The binder covers a surface of helices, strands and connecting loops on an ArnR1-like winged helix-turn-helix domain-containing protein from Pyrobaculum, where hydrophobic side chains lie among acidic and basic ones. It is a nanobody that meets this target through its CDR1 and CDR3 loops. All structures and binding effects described here are computed, not measured.

Target sequence: MIDVKDLASRITVADVAVLAVLFAYGGELAEGDLLYHVSKLGYDAELRYLWELKLVEFDAGYWRLTRRGVELLEAVDDVMKLFDRAKIRERIKAKK

Starting nanobody: QVQLQESGGGLVQAGGSLRLSCAASGRTRYTNAMGWFRQAPGKEREFVAAIRWSDGITKYVDSVKGRFTISRDNSKNTVYLEMNSLKPEDTAVYYCGAIFGANLGRRIMESVLYWGQGTQVTVSS

A model of the two together, with the target as the first chain:
């Protein structure tokens, strides 16, 4: 099993956006709703890659955040707090 | 990281009552709900009750409805399980769980992000 911190080096801001959207909506969304919300943030969803990494799972048309996915979100938050203390206005969520 | 500390377990006679507490400490914004779970010897851990932090919506396993009450105190980051009319089949280690899913649905076990260490409840006949 690949460690969550190691996974963080292998994912993009768009991948994090997918996980964050799922969390914001209670941990699961129908695929159409998930893709809609991620696109409104300006990102293309890469759901297959996240599924392969076990950060999300798919069942009956719904995508669901996993424990590993939440652990990745926690790891990203820890990094963002370092930049927040420095009052850096650089984009924390990059738009691609 | 969230650390969960259960307390309030013990030995009680059938028909008796206990109140469990679970204090949450540490940091995470990824916890939407808290729950109580239990594991009897030789059995799988099972869901007992859950409460959502934001609005206090609760869910119970059928076998405890009317007997157990989950409640929360947001100011203390603490949840409680009041157990009344206890039966020998309620004997188990009771665990507190921090839940990241806001849907208190049938897969609630898979939404537990952090577990407590457990507290023993023993109901004698």
């Amino acid at each position: 099993m690949i460690d969550v911190k190691d996974l963080a080096s292998r994912i993009t801001v768009a991948d994090v956006a997918v996980l964050a959207v799922l969390f914001a909506y209670g941990g699961e969304l129908a695929e159409g709703d998930l893709l809609y919300h991620v696109s409104k943030l300006g990102y293309d969803a890469e759901l297959r890659y996240l599924w392969e990494l076990k950060l999300v799972e798919f069942d009956a048309g719904y995508w669901r955040l996993t424990r590993r996915g939440v652990e990745l979100l926690e790891a990203v938050d820890d990094v963002m707090k370092l930049f927040d203390r420095a009052k850096i206005r650089e984009r924390i969520k990059a738009k691609k | 990281q969230v650390q969960l500390q259960e307390s309030g377990g013990g030995l009680v006679q059938a028909g008796g009552s206990l109140r469990l507490s679970c204090a949450a400490s540490g940091r995470t914004r990824y916890t939407n709900a808290m729950g109580w779970f239990r594991q009897a010897p030789g059995k799988e851990r099972e869901f007992v009750a859950a409460i959502r932090w934001s609005d206090g919506i609760t869910k119970y396993v059928d076998s405890v409805k009317g007997r157990f009450t989950i409640s929360r105190d947001n100011s203390k980051n603490t949840v409680y399980l009041e157990m009344n009319s206890l039966k020998p089949e309620d004997t188990a280690v009771y665990y507190c769980g921090a839940i990241f899913g806001a849907n208190l649905g049938r897969r609630i076990m898979e939404s537990v992000l952090y577990w407590g260490q457990g507290t023993q409840v023993t109901v004698s006949s």

Numbering is sequential along each chain, not by an antibody scheme. Every substitution is in the binder, and each candidate is built on and compared with the reference, the best design so far.

The first candidate carries Phe100→Ser in CDR3, where the ring packs against the target's Leu65, Thr66, Arg67 and Val70. It ranks worse than the starting design and has no reliable pose. Serine is probably too small and polar to cover this patch.

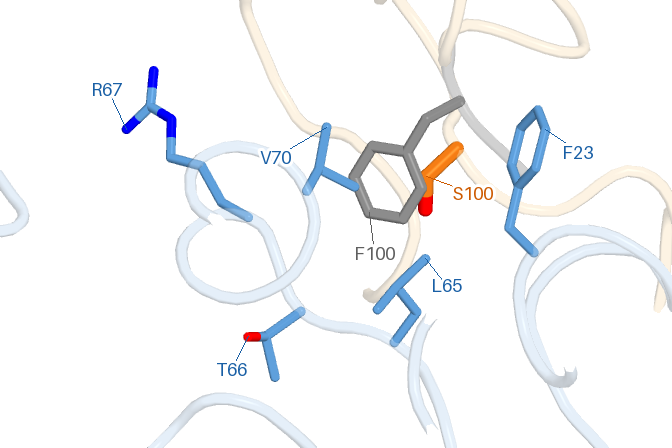
Phe100→Ser near target Leu65, Thr66, Arg67 and Val70, with the old side chain gray, the new one orange and target residues blue. In every panel, a dashed line is a polar contact in that particular model; the text follows the consensus of the predictions, so the two can differ.

Tyr30→Lys + Tyr114→Glu replaces two tyrosines. In CDR1, Tyr30 lies against target Phe23, Val70, Leu73, Glu74 and Asp77 and hydrogen-bonds to Asp77; in CDR3, Tyr114 hydrogen-bonds to target Glu74. Computed binding goes down sharply, and the binder cannot be placed with confidence. Losing a broadly packed ring and putting an acid near Glu74 could each contribute.

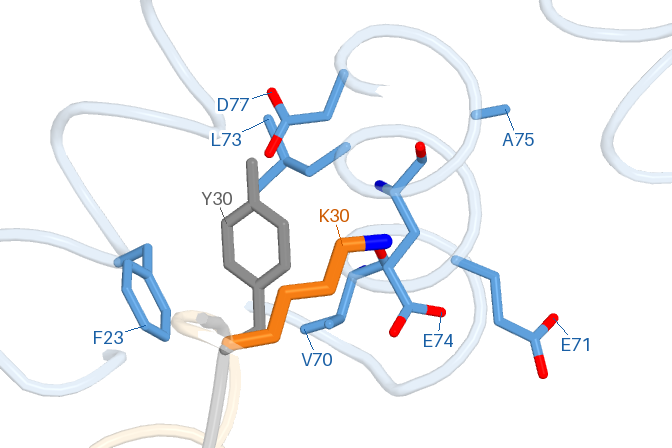
Tyr30→Lys, laid onto the earlier design's pose, with target Phe23, Val70, Leu73, Glu74 and Asp77.

Arg107→Tyr changes a CDR3 residue that forms a salt bridge with target Asp59 but also rests against the like-charged Arg64. The substitution is predicted to improve binding and enters the reference. Tyrosine hydrogen-bonds to Asp59 and packs on both residues, so it likely keeps a polar link while relieving repulsion. The binder's Glu110 also no longer sits close to target Glu57.

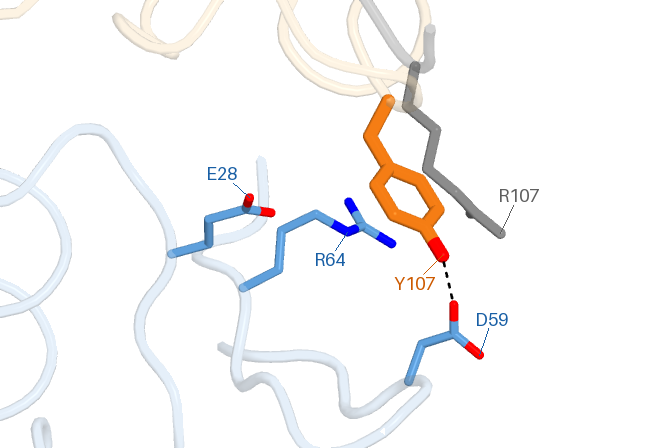
Arg107→Tyr beside target Glu28, Asp59 and Arg64.

In Asn32→Tyr + Arg106→Gln, the original CDR1 asparagine packs on target Phe23, while the CDR3 arginine only grazes target Asp59. This candidate ranks far better, and both substitutions are carried forward. Tyr32 packs on the target's Phe23 and Gly26 and hydrogen-bonds to the backbone of Phe23 and Ala24, whereas Gln106 remains peripheral. The new contacts suggest a role for Tyr32, but neither change is tested alone.

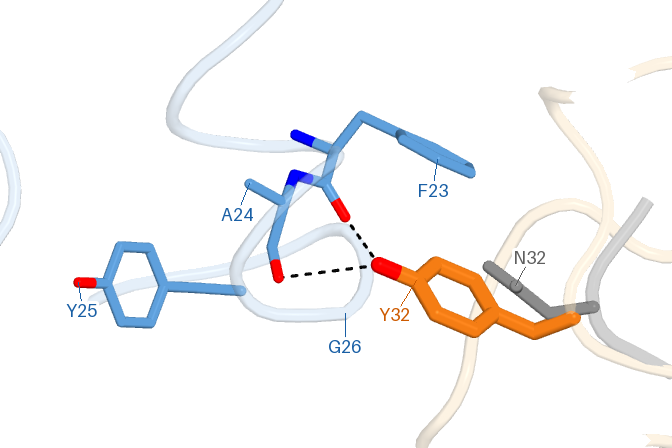
Asn32→Tyr with target Phe23, Ala24, Tyr25 and Gly26.

Arg29→Tyr replaces a CDR1 residue that is salt-bridged to target Asp77. The result is expected to be a weaker binder, so the reference stands. Tyrosine packs on target Phe23 instead, which in this setting apparently does not repay the lost charge pair.

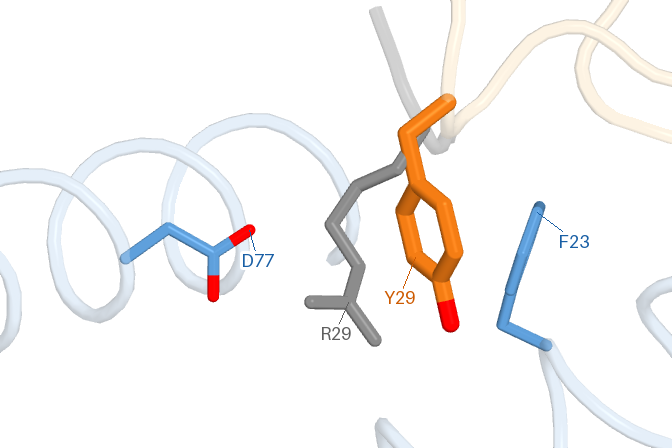
Arg29→Tyr with target Phe23 and Asp77.

Tyr32→His alters the ring that contacts the target's Phe23 and Gly26 and bonds to the backbone of Phe23 and Ala24. Computed binding goes down. Histidine keeps the packing and the bond to Phe23 but loses the bond to Ala24. That loss may matter here, as may the change to a smaller, more polar ring.

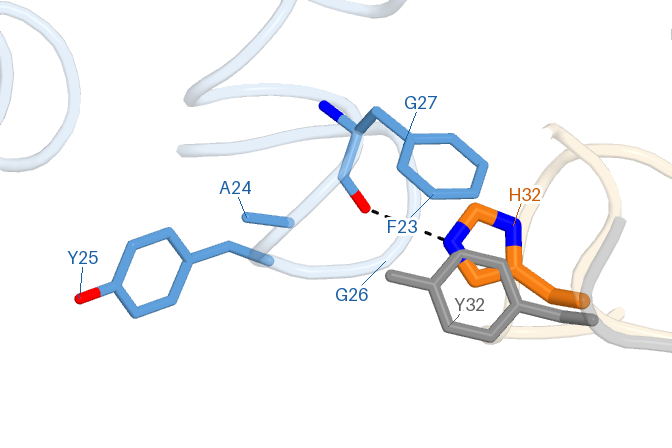
Tyr32→His beside target Phe23, Ala24, Tyr25, Gly26 and Gly27.

Tyr30→Met + Thr31→Met + Phe100→Val + Leu113→Asp spans both loops. Tyr30 and Phe100 flank target Val70, Thr31 brushes target Phe23, and Leu113 packs on Val70 while making a backbone hydrogen bond to target Arg67. The candidate ranks far worse and yields no dependable pose. Three side chains around Val70 change together, which plausibly dismantles the hydrophobic centre of the interface, although their shares cannot be separated.

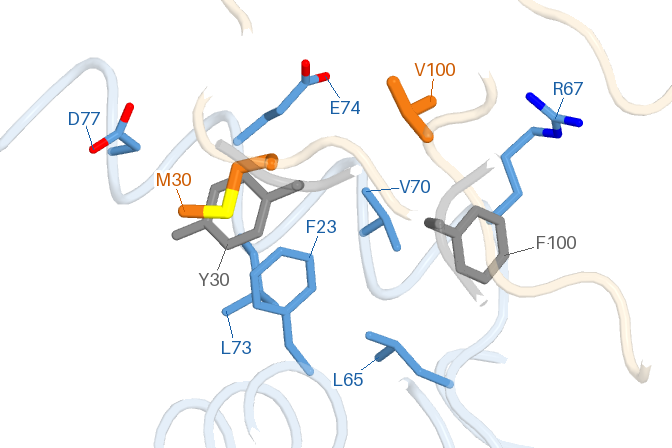
Tyr30→Met and Phe100→Val with target Phe23, Leu65, Arg67, Val70, Leu73, Glu74 and Asp77.

Thr31→Asp + Gly101→Ala involves residues in only marginal contact with the target, at Phe23 and Gly26 respectively. The pair is predicted to impair binding severely, and the placement becomes uncertain. The original contacts do not explain so large an effect.

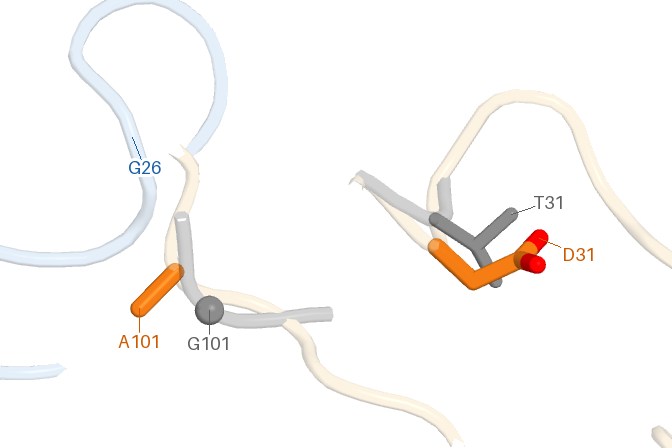
Gly101→Ala and Thr31→Asp, with target Gly26.

Phe100→Tyr adds a hydroxyl to the ring that covers target Leu65, Thr66, Arg67 and Val70. It ranks worse. Tyrosine keeps all of that packing and adds hydrogen bonds to the backbone of Leu65 and Arg67, so the contacts alone do not account for the decline. Burying the hydroxyl may cost more than those bonds return.

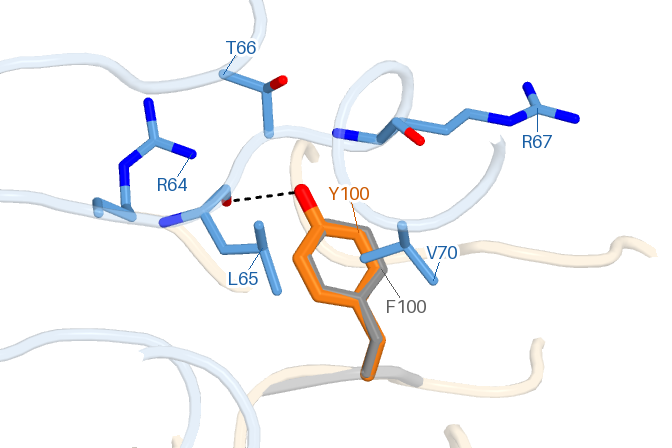
Phe100→Tyr among target Arg64, Leu65, Thr66, Arg67 and Val70.

Arg29→Tyr + Phe100→Met changes both the salt-bridge partner of target Asp77 and the ring lying on target Leu65 through Arg67 and Val70. A much weaker binder is expected. Tyr29 again meets target Phe23, and Met100 touches the same residues as phenylalanine. Elsewhere, binder Arg27 gains packing on target Glu74, while binder Val112 and Leu113 gain contacts with target Arg67. Since Arg29→Tyr alone costs less, methionine probably adds to the loss, perhaps because a flexible chain fits less well than a flat ring.

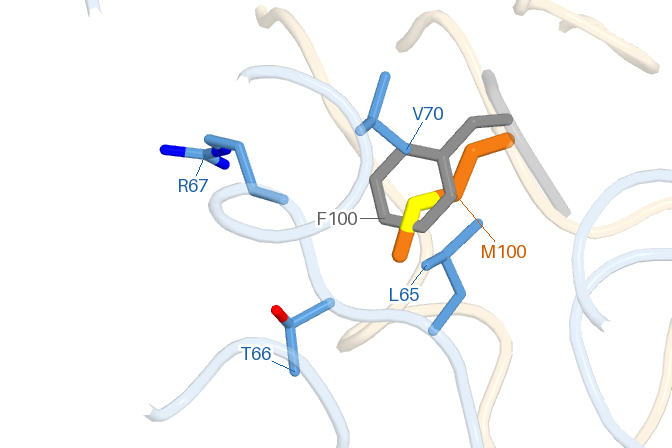
Phe100→Met against target Leu65, Thr66, Arg67 and Val70.

Thr28→Ser + Leu113→Phe modifies a CDR1 residue that hydrogen-bonds to target Glu74 and the CDR3 leucine that contacts target Arg67 and Val70. Computed binding falls steeply, and no trustworthy pose emerges. Phenylalanine may crowd the target helix, though an effect of the serine cannot be excluded.

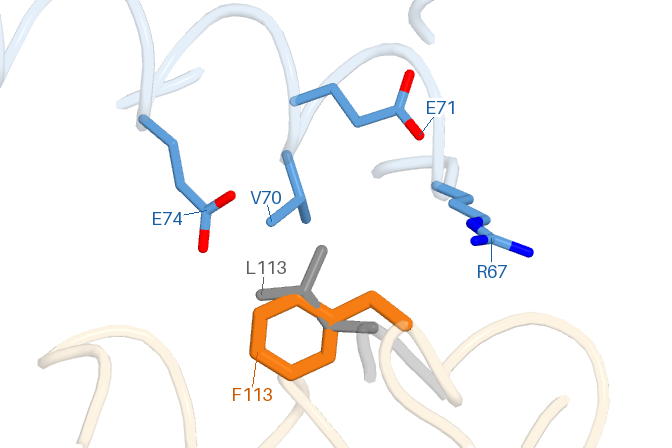
Leu113→Phe near target Arg67, Val70, Glu71 and Glu74.

Phe100→Pro again changes the residue seated on target Leu65, Thr66, Arg67 and Val70. This candidate ranks far worse, with no well-defined position on the target. Proline removes the aromatic surface and restricts the backbone, which may also distort CDR3.

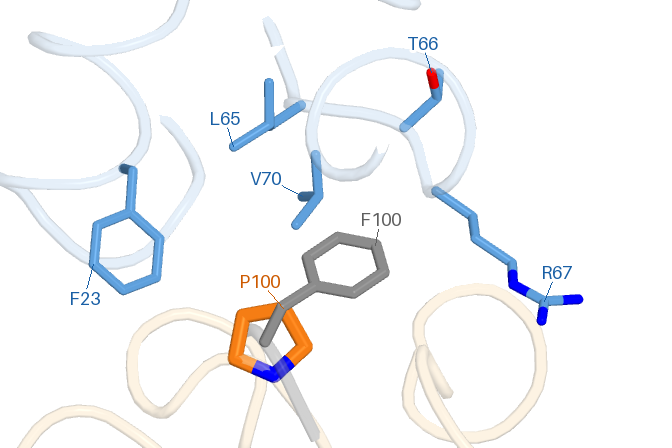
Phe100→Pro, laid onto the earlier design's pose, with target Phe23, Leu65, Thr66, Arg67 and Val70.

Tyr32→Arg + Phe100→Leu + Ala102→Ile + Tyr107→Gln reaches across the site. Tyr32 contacts target Phe23, Ala24 and Gly26, and Phe100 covers the patch by target Val70. Ala102 packs on Gly26 and shares a backbone-to-backbone hydrogen bond with it, while Tyr107 engages target Asp59 and Arg64. The set is predicted to impair binding greatly and gives no reliable complex. Losing three rings and adding bulk beside Gly26 are both possible causes.

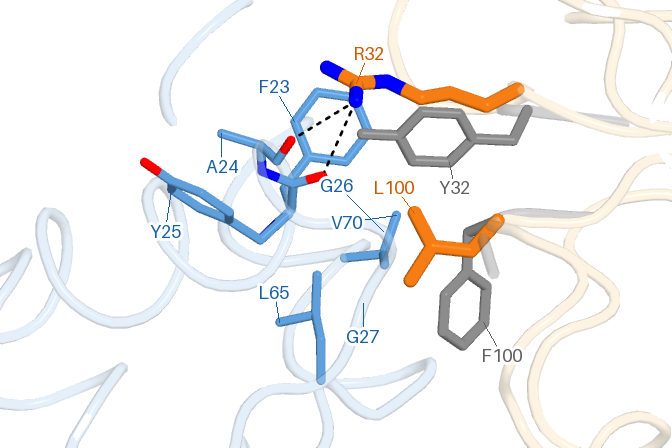
Phe100→Leu and Tyr32→Arg with target Phe23, Ala24, Tyr25, Gly26, Leu65 and Val70.

Tyr30→Phe + Ala102→Ser removes the hydroxyl that bonds to target Asp77 and adds one to the residue resting on target Gly26. A weaker binder is expected. Phe30 preserves the ring's packing but lacks the hydrogen bond, and Ser102 keeps its backbone bond but no longer packs on Gly26. Either loss could underlie the result.

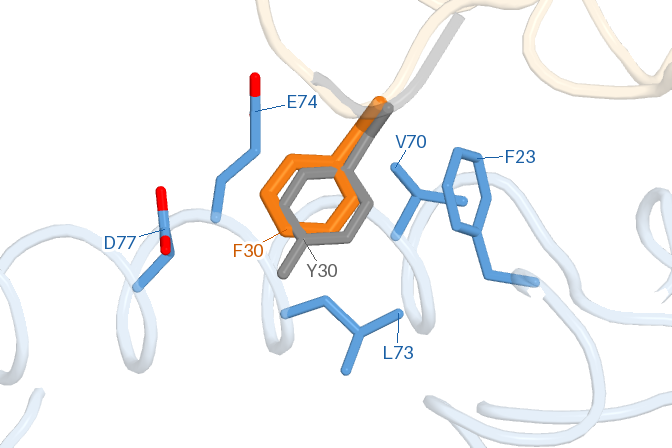
Tyr30→Phe with target Phe23, Val70, Leu73, Glu74 and Asp77.

Tyr114→Leu replaces a side chain that, in the reference, both hydrogen-bonds to and packs on target Glu74. Computed binding goes down. Leucine makes no persistent contact with the target, suggesting that the link to Glu74 helps in this setting.

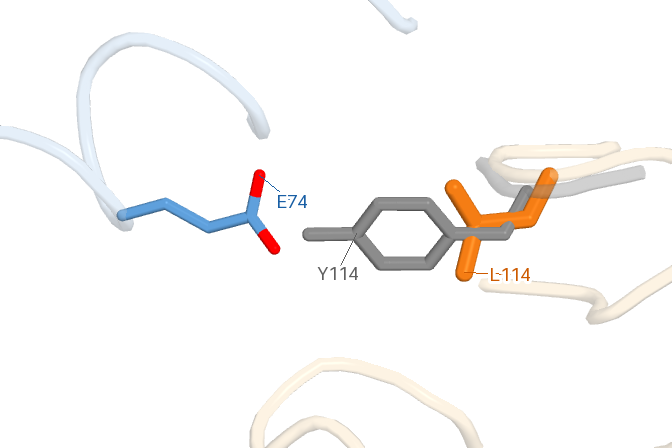
Tyr114→Leu near target Glu74.

Arg29→Tyr + Tyr32→Leu + Gly101→Ser + Tyr114→Asn changes two residues in each loop. On the target, Arg29 pairs with Asp77, Tyr32 contacts Phe23, Ala24 and Gly26, Gly101 skims Gly26, and Tyr114 engages Glu74. The candidate ranks better and becomes the reference. Tyr29 and Leu32 both pack on target Phe23, and Leu32 still touches Gly26, though without the backbone bonds. Ser101 stays marginal, and Asn114 has no lasting contact. Binder Arg27 gains packing on target Glu74 and a hydrogen bond to its backbone, while binder Asn103 gains packing on target Glu28. Single changes at positions 29, 32 and 114 all rank worse, so the gain may reflect a joint resettling of the loops; no one substitution can be credited.

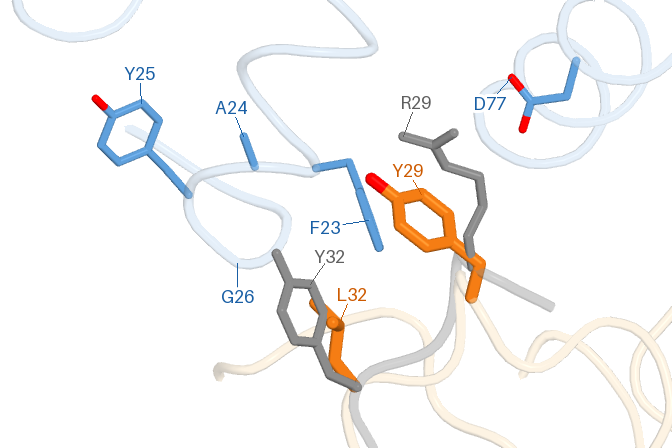
Tyr32→Leu and Arg29→Tyr with target Phe23, Ala24, Tyr25, Gly26 and Asp77.

This last reference is the best design overall, ranking far better than the start with a confidently predicted interface. It carries Arg29→Tyr + Tyr32→Leu + Gly101→Ser + Arg106→Gln + Arg107→Tyr + Tyr114→Asn.

Final nanobody: QVQLQESGGGLVQAGGSLRLSCAASGRTYYTLAMGWFRQAPGKEREFVAAIRWSDGITKYVDSVKGRFTISRDNSKNTVYLEMNSLKPEDTAVYYCGAIFSANLGQYIMESVLNWGQGTQVTVSS

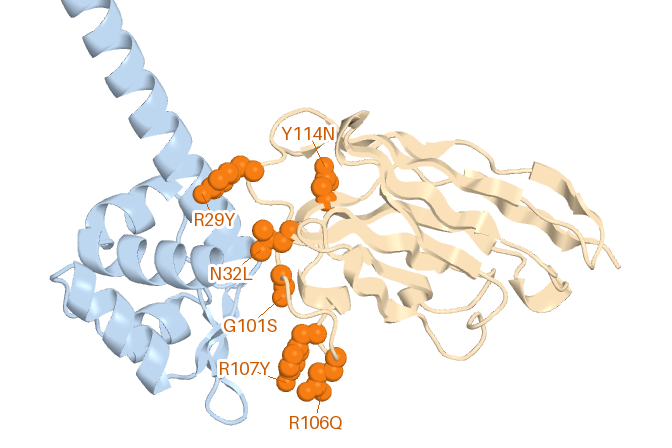
The whole final complex, with the target pale blue, the binder pale orange and side chains that differ from the start as orange spheres.

For this target, the predictions favor a hydrophobic centre over its Phe23, Val70 and Leu73, edged by polar contacts. In the binder, they favor tyrosine at 30, with its ring on that centre and its hydroxyl on target Asp77; phenylalanine at 100, against target Thr66, Arg67 and Val70; and retaining leucine at 113, also on Val70. Position 107 suits a neutral ring that can bond to target Asp59 while lying on Arg64. Around the edge, binder Ala102 fits against target Gly26, Asn103 bonds to target Glu28, and Arg27 reaches target Glu74 and forms a salt bridge with Asp78, although it remains near the like-charged Lys81. Target Phe23 accepts further cover from tyrosine or leucine at binder position 32, with leucine there and tyrosine at 29 favored only as part of the combination that also changes 101 and 114.

The predictions argue against replacing binder Phe100, even with tyrosine, and against a positive charge at 107. They also disfavor every combination that alters Tyr30, Thr31, Ala102 or Leu113, although none of these positions is tested alone. Extra hydrogen bonds do not ensure better computed binding, and a substitution that ranks worse by itself can still belong to a better combination.